# Designing a minibinder against a Leptospira nuclear transport factor 2 family protein

The binder covers a varied surface on its target, a nuclear transport factor 2 family protein from Leptospira: a helical stretch with both charged and nonpolar side chains, loops rich in leucine and phenylalanine, and strands that present aromatic and polar groups. The structures and effects on binding described here are a prediction model's plausible guesses, and none has been measured.

Target sequence: MSAYKQIIETYLNLLSDFVIEREKFETILHSEIEQTEYPNALTKAIIVSDFEKLMLRMPAGKNLLKKQSFRVTGYIEKENTAIVEADWEAIVKSDLGPFKTDQVLKAYFCMIFEFKENKIFRQKNYDCFEPFV

Starting sequence of the 92-residue binder: ETPAEAFERDAAEARENLGEVEEALRRGERENGDDNSELFAMVEELYDLLENGGTFLEVLQALKALAKAASALGETEALDLIAYFLLSLAFN

Computed backbone of the complex, before any changes:
Amino acid sequence: MSAYKQIIETYLNLLSDFVIEREKFETILHSEIEQTEYPNALTKAIIVSDFEKLMLRMPAGKNLLKKQSFRVTGYIEKENTAIVEADWEAIVKSDLGPFKTDQVLKAYFCMIFEFKENKIFRQKNYDCFEPFV
Amino acid sequence: ETPAEAFERDAAEARENLGEVEEALRRGERENGDDNSELFAMVEELYDLLENGGTFLEVLQALKALAKAASALGETEALDLIAYFLLSLAFN
Repeated sequence: MSAYKQIIETYLNLLSDFVIEREKFETILHSEIEQTEYPNALTKAIIVSDFEKLMLRMPAGKNLLKKQSFRVTGYIEKENTAIVEADWEAIVKSDLGPFKTDQVLKAYFCMIFEFKENKIFRQKNYDCFEPFV
Repeated sequence: ETPAEAFERDAAEARENLGEVEEALRRGERENGDDNSELFAMVEELYDLLENGGTFLEVLQALKALAKAASALGETEALDLIAYFLLSLAFN
């Protein structure tokens, strides 16, 4: 397994475990990271986050979800770039509008990572959600 | 893109989402004949948080409180919009 793939899998595991400790991410995310999320069923506009915003956002997952997981289904790497396809699944923590406690949410993610100094330096997410209702 | 520009864009998106919630609340008030003044006050608090640099957790908690109040008042259209907005924050 390449060093880049190991770093990506560590990152996805940190998300799945709802880790919020900054120091856990400092070993795998570059301090100048920029993450871009393109519009999808949940996000209406492009969202760009730096390291500080990523850390501030981390508690939202555990606040709203019982569980989430990523299953890597595809991996392509060239030079300092990696493309990851993953099945995302989550379980809703409590009733929230049309979403019910224990409802399973599913999506298909395509994530493009760029590396600098063996850390994630850029990330672009193309997240395709299954219809929720 | 600078951090300041990224912050302003995120706040603008949040304000747009909140505007849709506010419109849904106005529609609900007209259709139900109910007094949504408490819900509008909560929306104003959220606008203040976004404008005056409220923290992410403050916004998250205020949105959850608004969702709970909207649910209690049967404002289902607004509640659905709030729920999608909240979930959009969770998977990052």

At the start, the binder's helix 1 forms salt bridges with target K44 and K53, and helix 3 lies along the target from L56 to N63. Helix 4 rests on nonpolar target residues, including L42, L64, L96 and F99. Just beyond it, binder F91 reaches target W88 and F129.

Each trial edits the binder and is compared with the parent sequence, meaning the best design up to that point.

## 1. What do K64->T and A83->R do together?

The predicted effect is strongly negative. In the parent sequence, K64 hydrogen-bonds to target N63 and A83 fits against target L96 and F99; with the edits, the binder cannot be placed reliably. A long, charged arginine probably suits that nonpolar spot poorly, although the threonine may also contribute. Neither edit is kept.

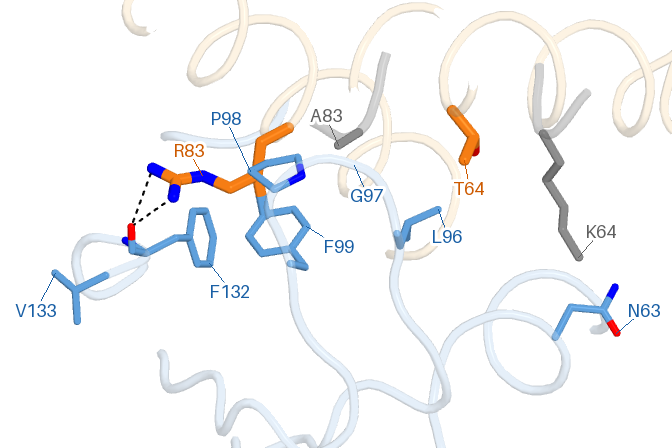
A83->R and K64->T near target N63, L96 and F99, with old side chains in gray, new ones in orange and target residues in blue. In every panel, a dashed line is a polar contact in that particular model; the text counts only contacts that most of the models share.

## 2. How does the binder fare with Y84->F and L87->P?

Predicted binding is much weaker, and both edits are dropped. The original residues each lie against target L42 and F99, while the variant yields no dependable arrangement. Proline is the likelier cause, since it interrupts backbone hydrogen bonding within a helix, but the edits are not tested separately.

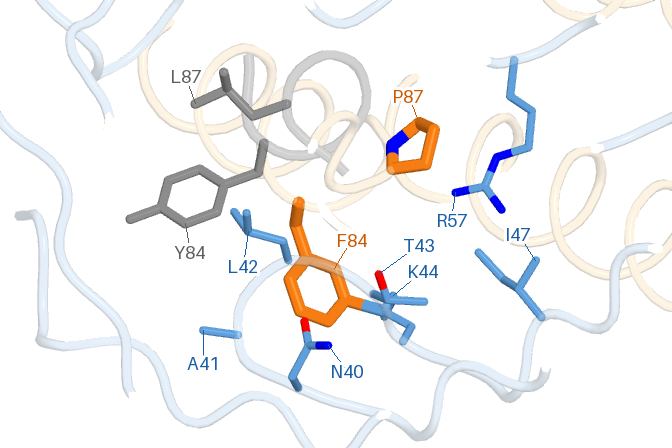
Y84->F and L87->P beside target A41, L42 and T43.

## 3. What follows from L79->P?

The calculation strongly favors it, and it enters the parent sequence. Leucine rests against target G97, which proline only grazes, so the local contact does not explain the gain. Elsewhere, binder R9 and E13 gain salt bridges to target D50 and K53, respectively, and binder K64 meets target L64, while E13 loses its hydrogen bond to the backbone of target K44. Proline is better tolerated near the beginning of a helix, as here in helix 4, and may adjust how the binder sits.

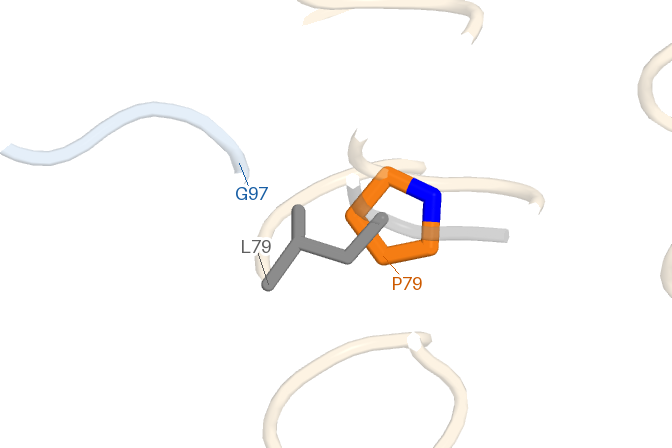
L79->P next to target G97.

## 4. What is the effect of L86->A?

Predicted binding is weaker, so leucine stays. From helix 4 it spans target L64 and L96, whereas alanine reaches only L64. The shorter side chain probably leaves this nonpolar patch underfilled, and a new hydrogen bond from binder N92 to target R57 does not appear to compensate.

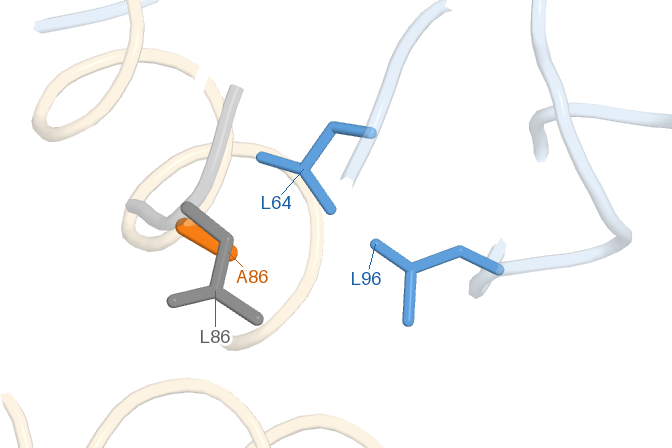
L86->A with target L64 and L96.

## 5. What happens with E1->S and F91->V?

The predicted effect is positive, and both edits are carried forward. Binder E1 has no lasting partner, but serine hydrogen-bonds to target D50 through both side chain and backbone. At the other end, valine keeps phenylalanine's contacts with target L42, W88 and F109, gives up F129, and adds a backbone hydrogen bond to target R57. Binder F56 meanwhile loses its contacts. Removing an acid near an aspartate could help, as could a more compact residue at 91; the credit cannot be divided.

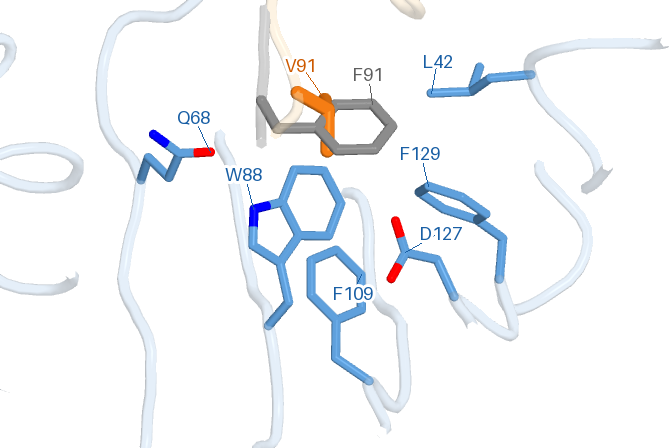
F91->V among target L42, W88, F109 and F129.

## 6. How does E20->D compare?

Predicted binding is essentially unchanged, and the edit is not adopted. Either acid on helix 1 forms a salt bridge with target K44, so side-chain length seems to matter little here.

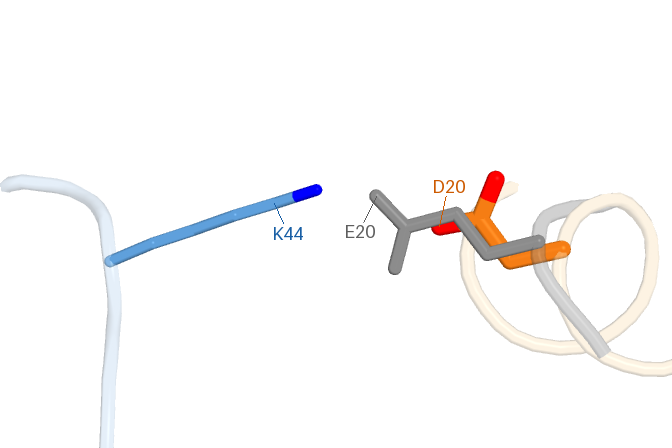
E20->D beside target K44.

## 7. What comes of R9->D with D10->F?

The pair is favored by the calculation and joins the parent sequence. Position 9 switches its salt bridge from target D50 to K53, the former partner of binder D10. The new F10 lies against target L56, and binder F56 regains target L56, R57 and A60. Helix 1 plausibly benefits from adding a nonpolar contact while still offering the lysine an acid, though neither edit is tested alone.

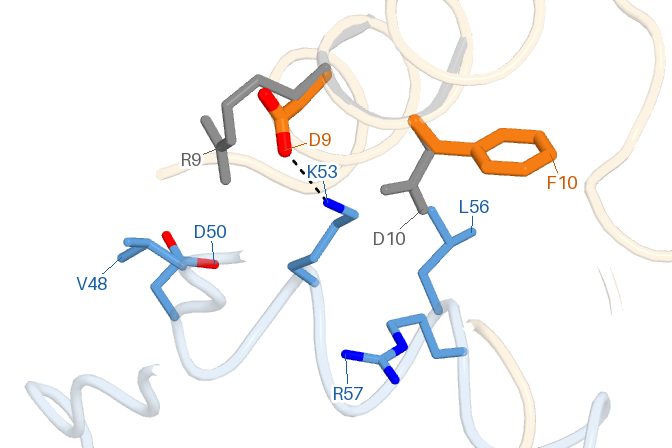
R9->D and D10->F facing target D50, K53 and L56.

## 8. Where do K64->I and N92->Q lead?

The predicted effect is neutral, and the parent sequence stands. Isoleucine still touches target L64 but cannot make lysine's hydrogen bonds to target N63, which binder Q61 now engages. Glutamine retains the terminal contacts with target L15 and N125, adding a hydrogen bond to Y11 and contact with M58. Binder L57 and L86 lose some packing, so gains and losses may cancel.

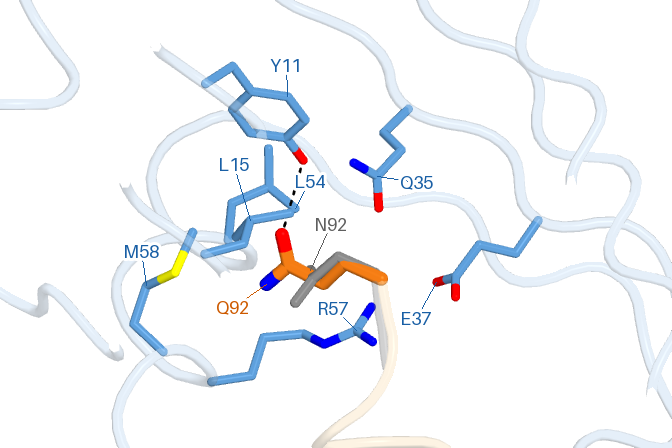
N92->Q near target Y11, L15 and M58.

## 9. How do F7->L and Y84->I affect the design?

The calculation shows no real preference, and neither is retained. Position 7 only skims target L56 with either side chain. Binder Y84 covers target A41, L42, F99 and F132, while isoleucine keeps just L42. The ring's broad coverage therefore seems dispensable in this combination.

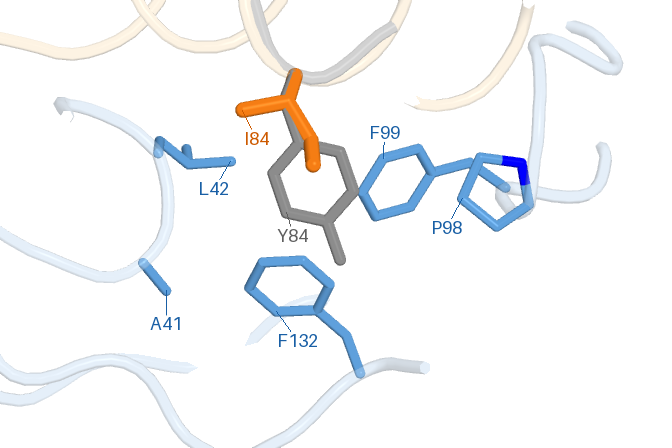
Y84->I with target A41, L42, F99 and F132.

## 10. What about L46->I and A83->G?

Predicted binding stays about level, so the parent sequence is unchanged. Binder position 46, in helix 2, has no persistent contact with the target either way. Glycine loosens alanine's fit against target L96 and F99, suggesting that the methyl group adds little and that position 83 may mainly need to stay small.

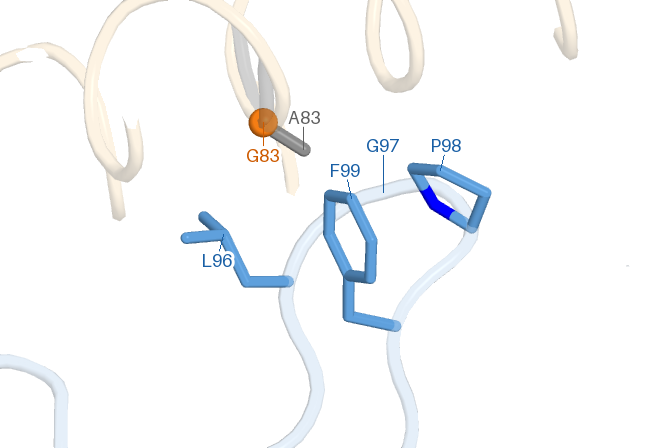
A83->G beside target L96 and F99.

## 11. What results from L86->I and S88->D?

The pair is neither favored nor disfavored, and is left behind. Like leucine, isoleucine reaches both target L64 and L96. Aspartate preserves serine's contact with target L42 and its backbone hydrogen bond to R57. It also touches target T43, but brings a negative charge near target E37, which may offset any benefit.

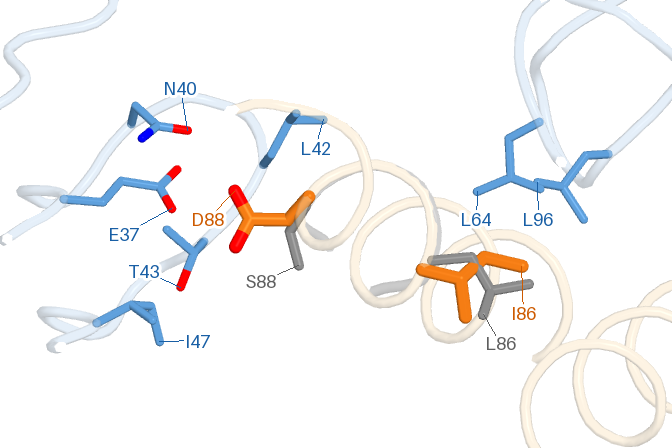
S88->D and L86->I among target E37, L42, T43, L64 and L96.

## 12. How do S1->R and T2->H turn out?

There is little predicted effect, and both are set aside. Arginine replaces serine's hydrogen bonds to target D50 with a salt bridge, apparently an even exchange. Histidine loses threonine's faint contact with target E52, and binder D9 stays against target K53 without its salt bridge.

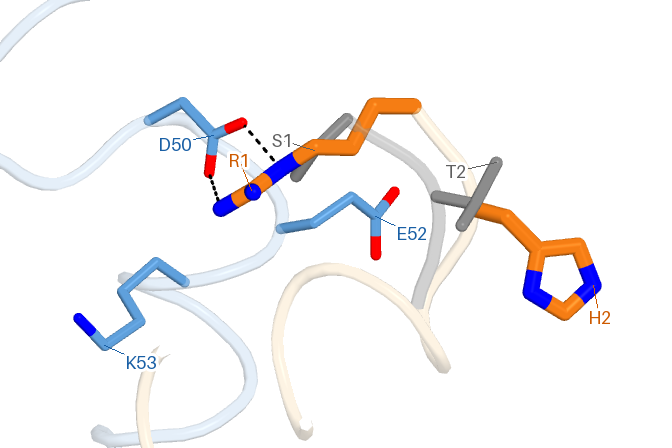
S1->R and T2->H near target D50, E52 and K53.

## 13. What does E20->R do alongside N92->Q?

Predicted binding is much the same, and the parent sequence remains. Binder E20 by now only brushes target K44, and arginine finds no stable partner. Glutamine again adds target Y11 and M58 to its contacts. Since neither pairing with this glutamine gives a net gain, its extra reach may be worth little.

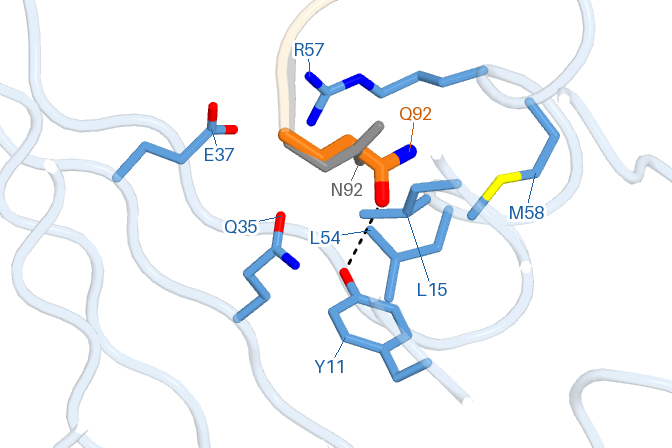
N92->Q with target Y11, L15 and M58 around it.

## 14. How does the design respond to F56->W and A90->Y?

The calculation disfavors the pair, and it is discarded. Tryptophan holds target L56 but loses phenylalanine's contacts with R57 and A60. Where alanine sits against target A60 and L64, tyrosine extends to F18, M58 and L65, among others, and hydrogen-bonds to Q68 and the backbone of L15. However, binder V91 loses its backbone hydrogen bond to target R57, and binder L86 leaves target L96. Either larger ring may displace its neighbors, at a cost that the new contacts fail to repay.

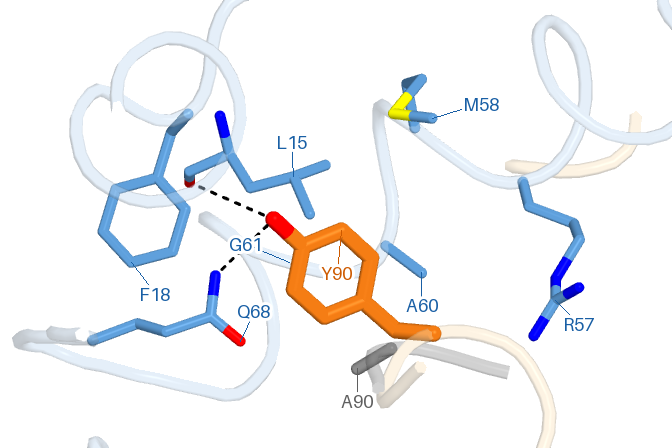
A90->Y among target L15, F18, M58, A60 and Q68.

## 15. What is the outcome of D80->W and L86->M?

No clear change in binding is predicted, and neither edit is taken up. Tryptophan rests on target P98 as aspartate does, finding no further partner despite its size. Methionine spans target L64 and L96, consistent with position 86 accepting various nonpolar side chains of sufficient reach.

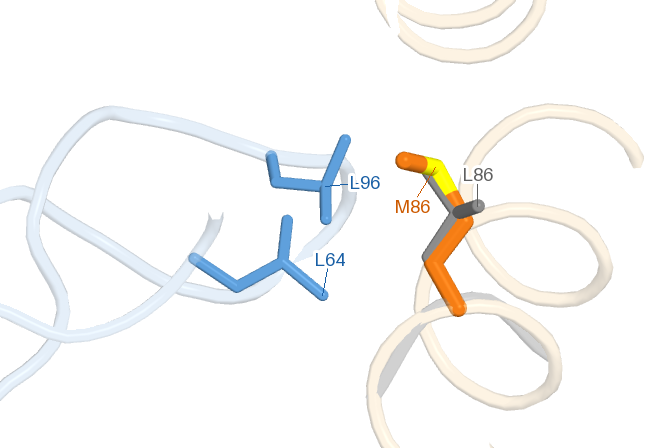
L86->M next to target L64 and L96.

## 16. What do E20->D and L57->F bring?

The calculation rates them on a par with the parent sequence, which is retained. Aspartate restores a salt bridge to target K44. In helix 3, leucine lies against target P59 and N63, whereas phenylalanine only just meets N63, to which binder Q61 gains a hydrogen bond. These shifts may balance, or each may be minor.

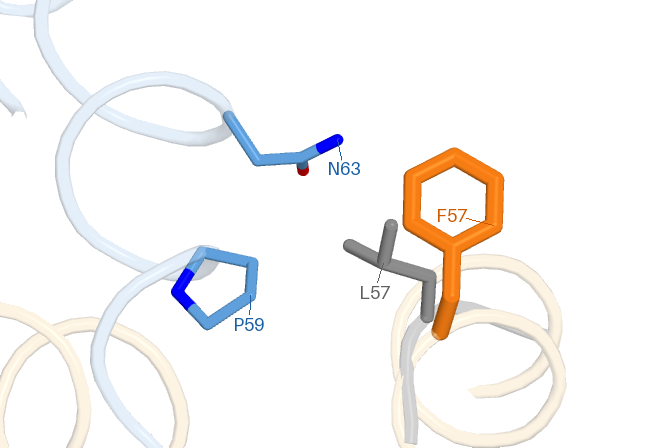
L57->F beside target P59 and N63.

## Which design ranks best overall?

The design from trial 7 does. It carries E1->S, R9->D, D10->F, L79->P and F91->V. Its interface is modelled with confidence, and its predicted binding is far stronger than that of the starting design.

Final sequence: STPAEAFEDFAAEARENLGEVEEALRRGERENGDDNSELFAMVEELYDLLENGGTFLEVLQALKALAKAASALGETEAPDLIAYFLLSLAVN

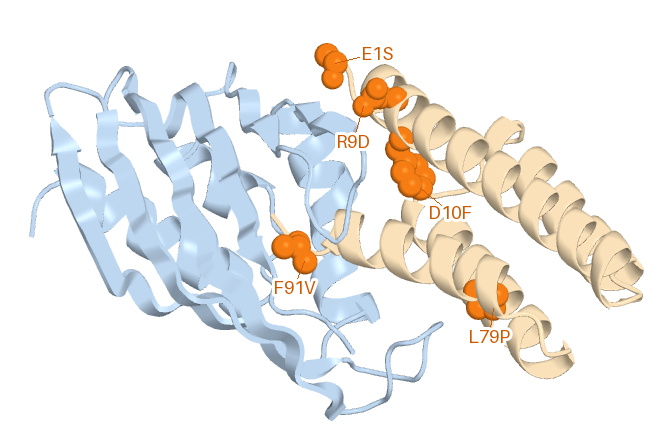
The whole final complex, with the target in pale blue, the binder in pale orange and side chains that differ from the start as orange spheres.

## What does this target want from a binder?

The predictions favor a nonpolar face on helix 4 and the tail after it. Binder position 86 needs the reach of leucine, isoleucine or methionine toward target L64 and L96, while binder L87 covers target L42 and F99. Small residues suit positions 83 and 90. Binder V91 meets target L42, W88 and F109, and the backbone at binder positions 88, 89 and 91 hydrogen-bonds to target R57. Proline at 79 gives the one large gain traceable to a single edit, though its mechanism is uncertain.

Along the target's helical stretch, the favored design places a hydrogen-bonding residue at position 1 by target D50, acids at 9 and 13 by target K53, and phenylalanines at 10 and 56 against target L56. Binder positions 20, 64, 80, 84 and 92 tolerate alternatives despite lying at the interface.

The predictions argue against shortening position 86 to alanine. On the less certain evidence of paired edits, they also discourage proline at 87, arginine at 83, and enlarging 56 and 90 together.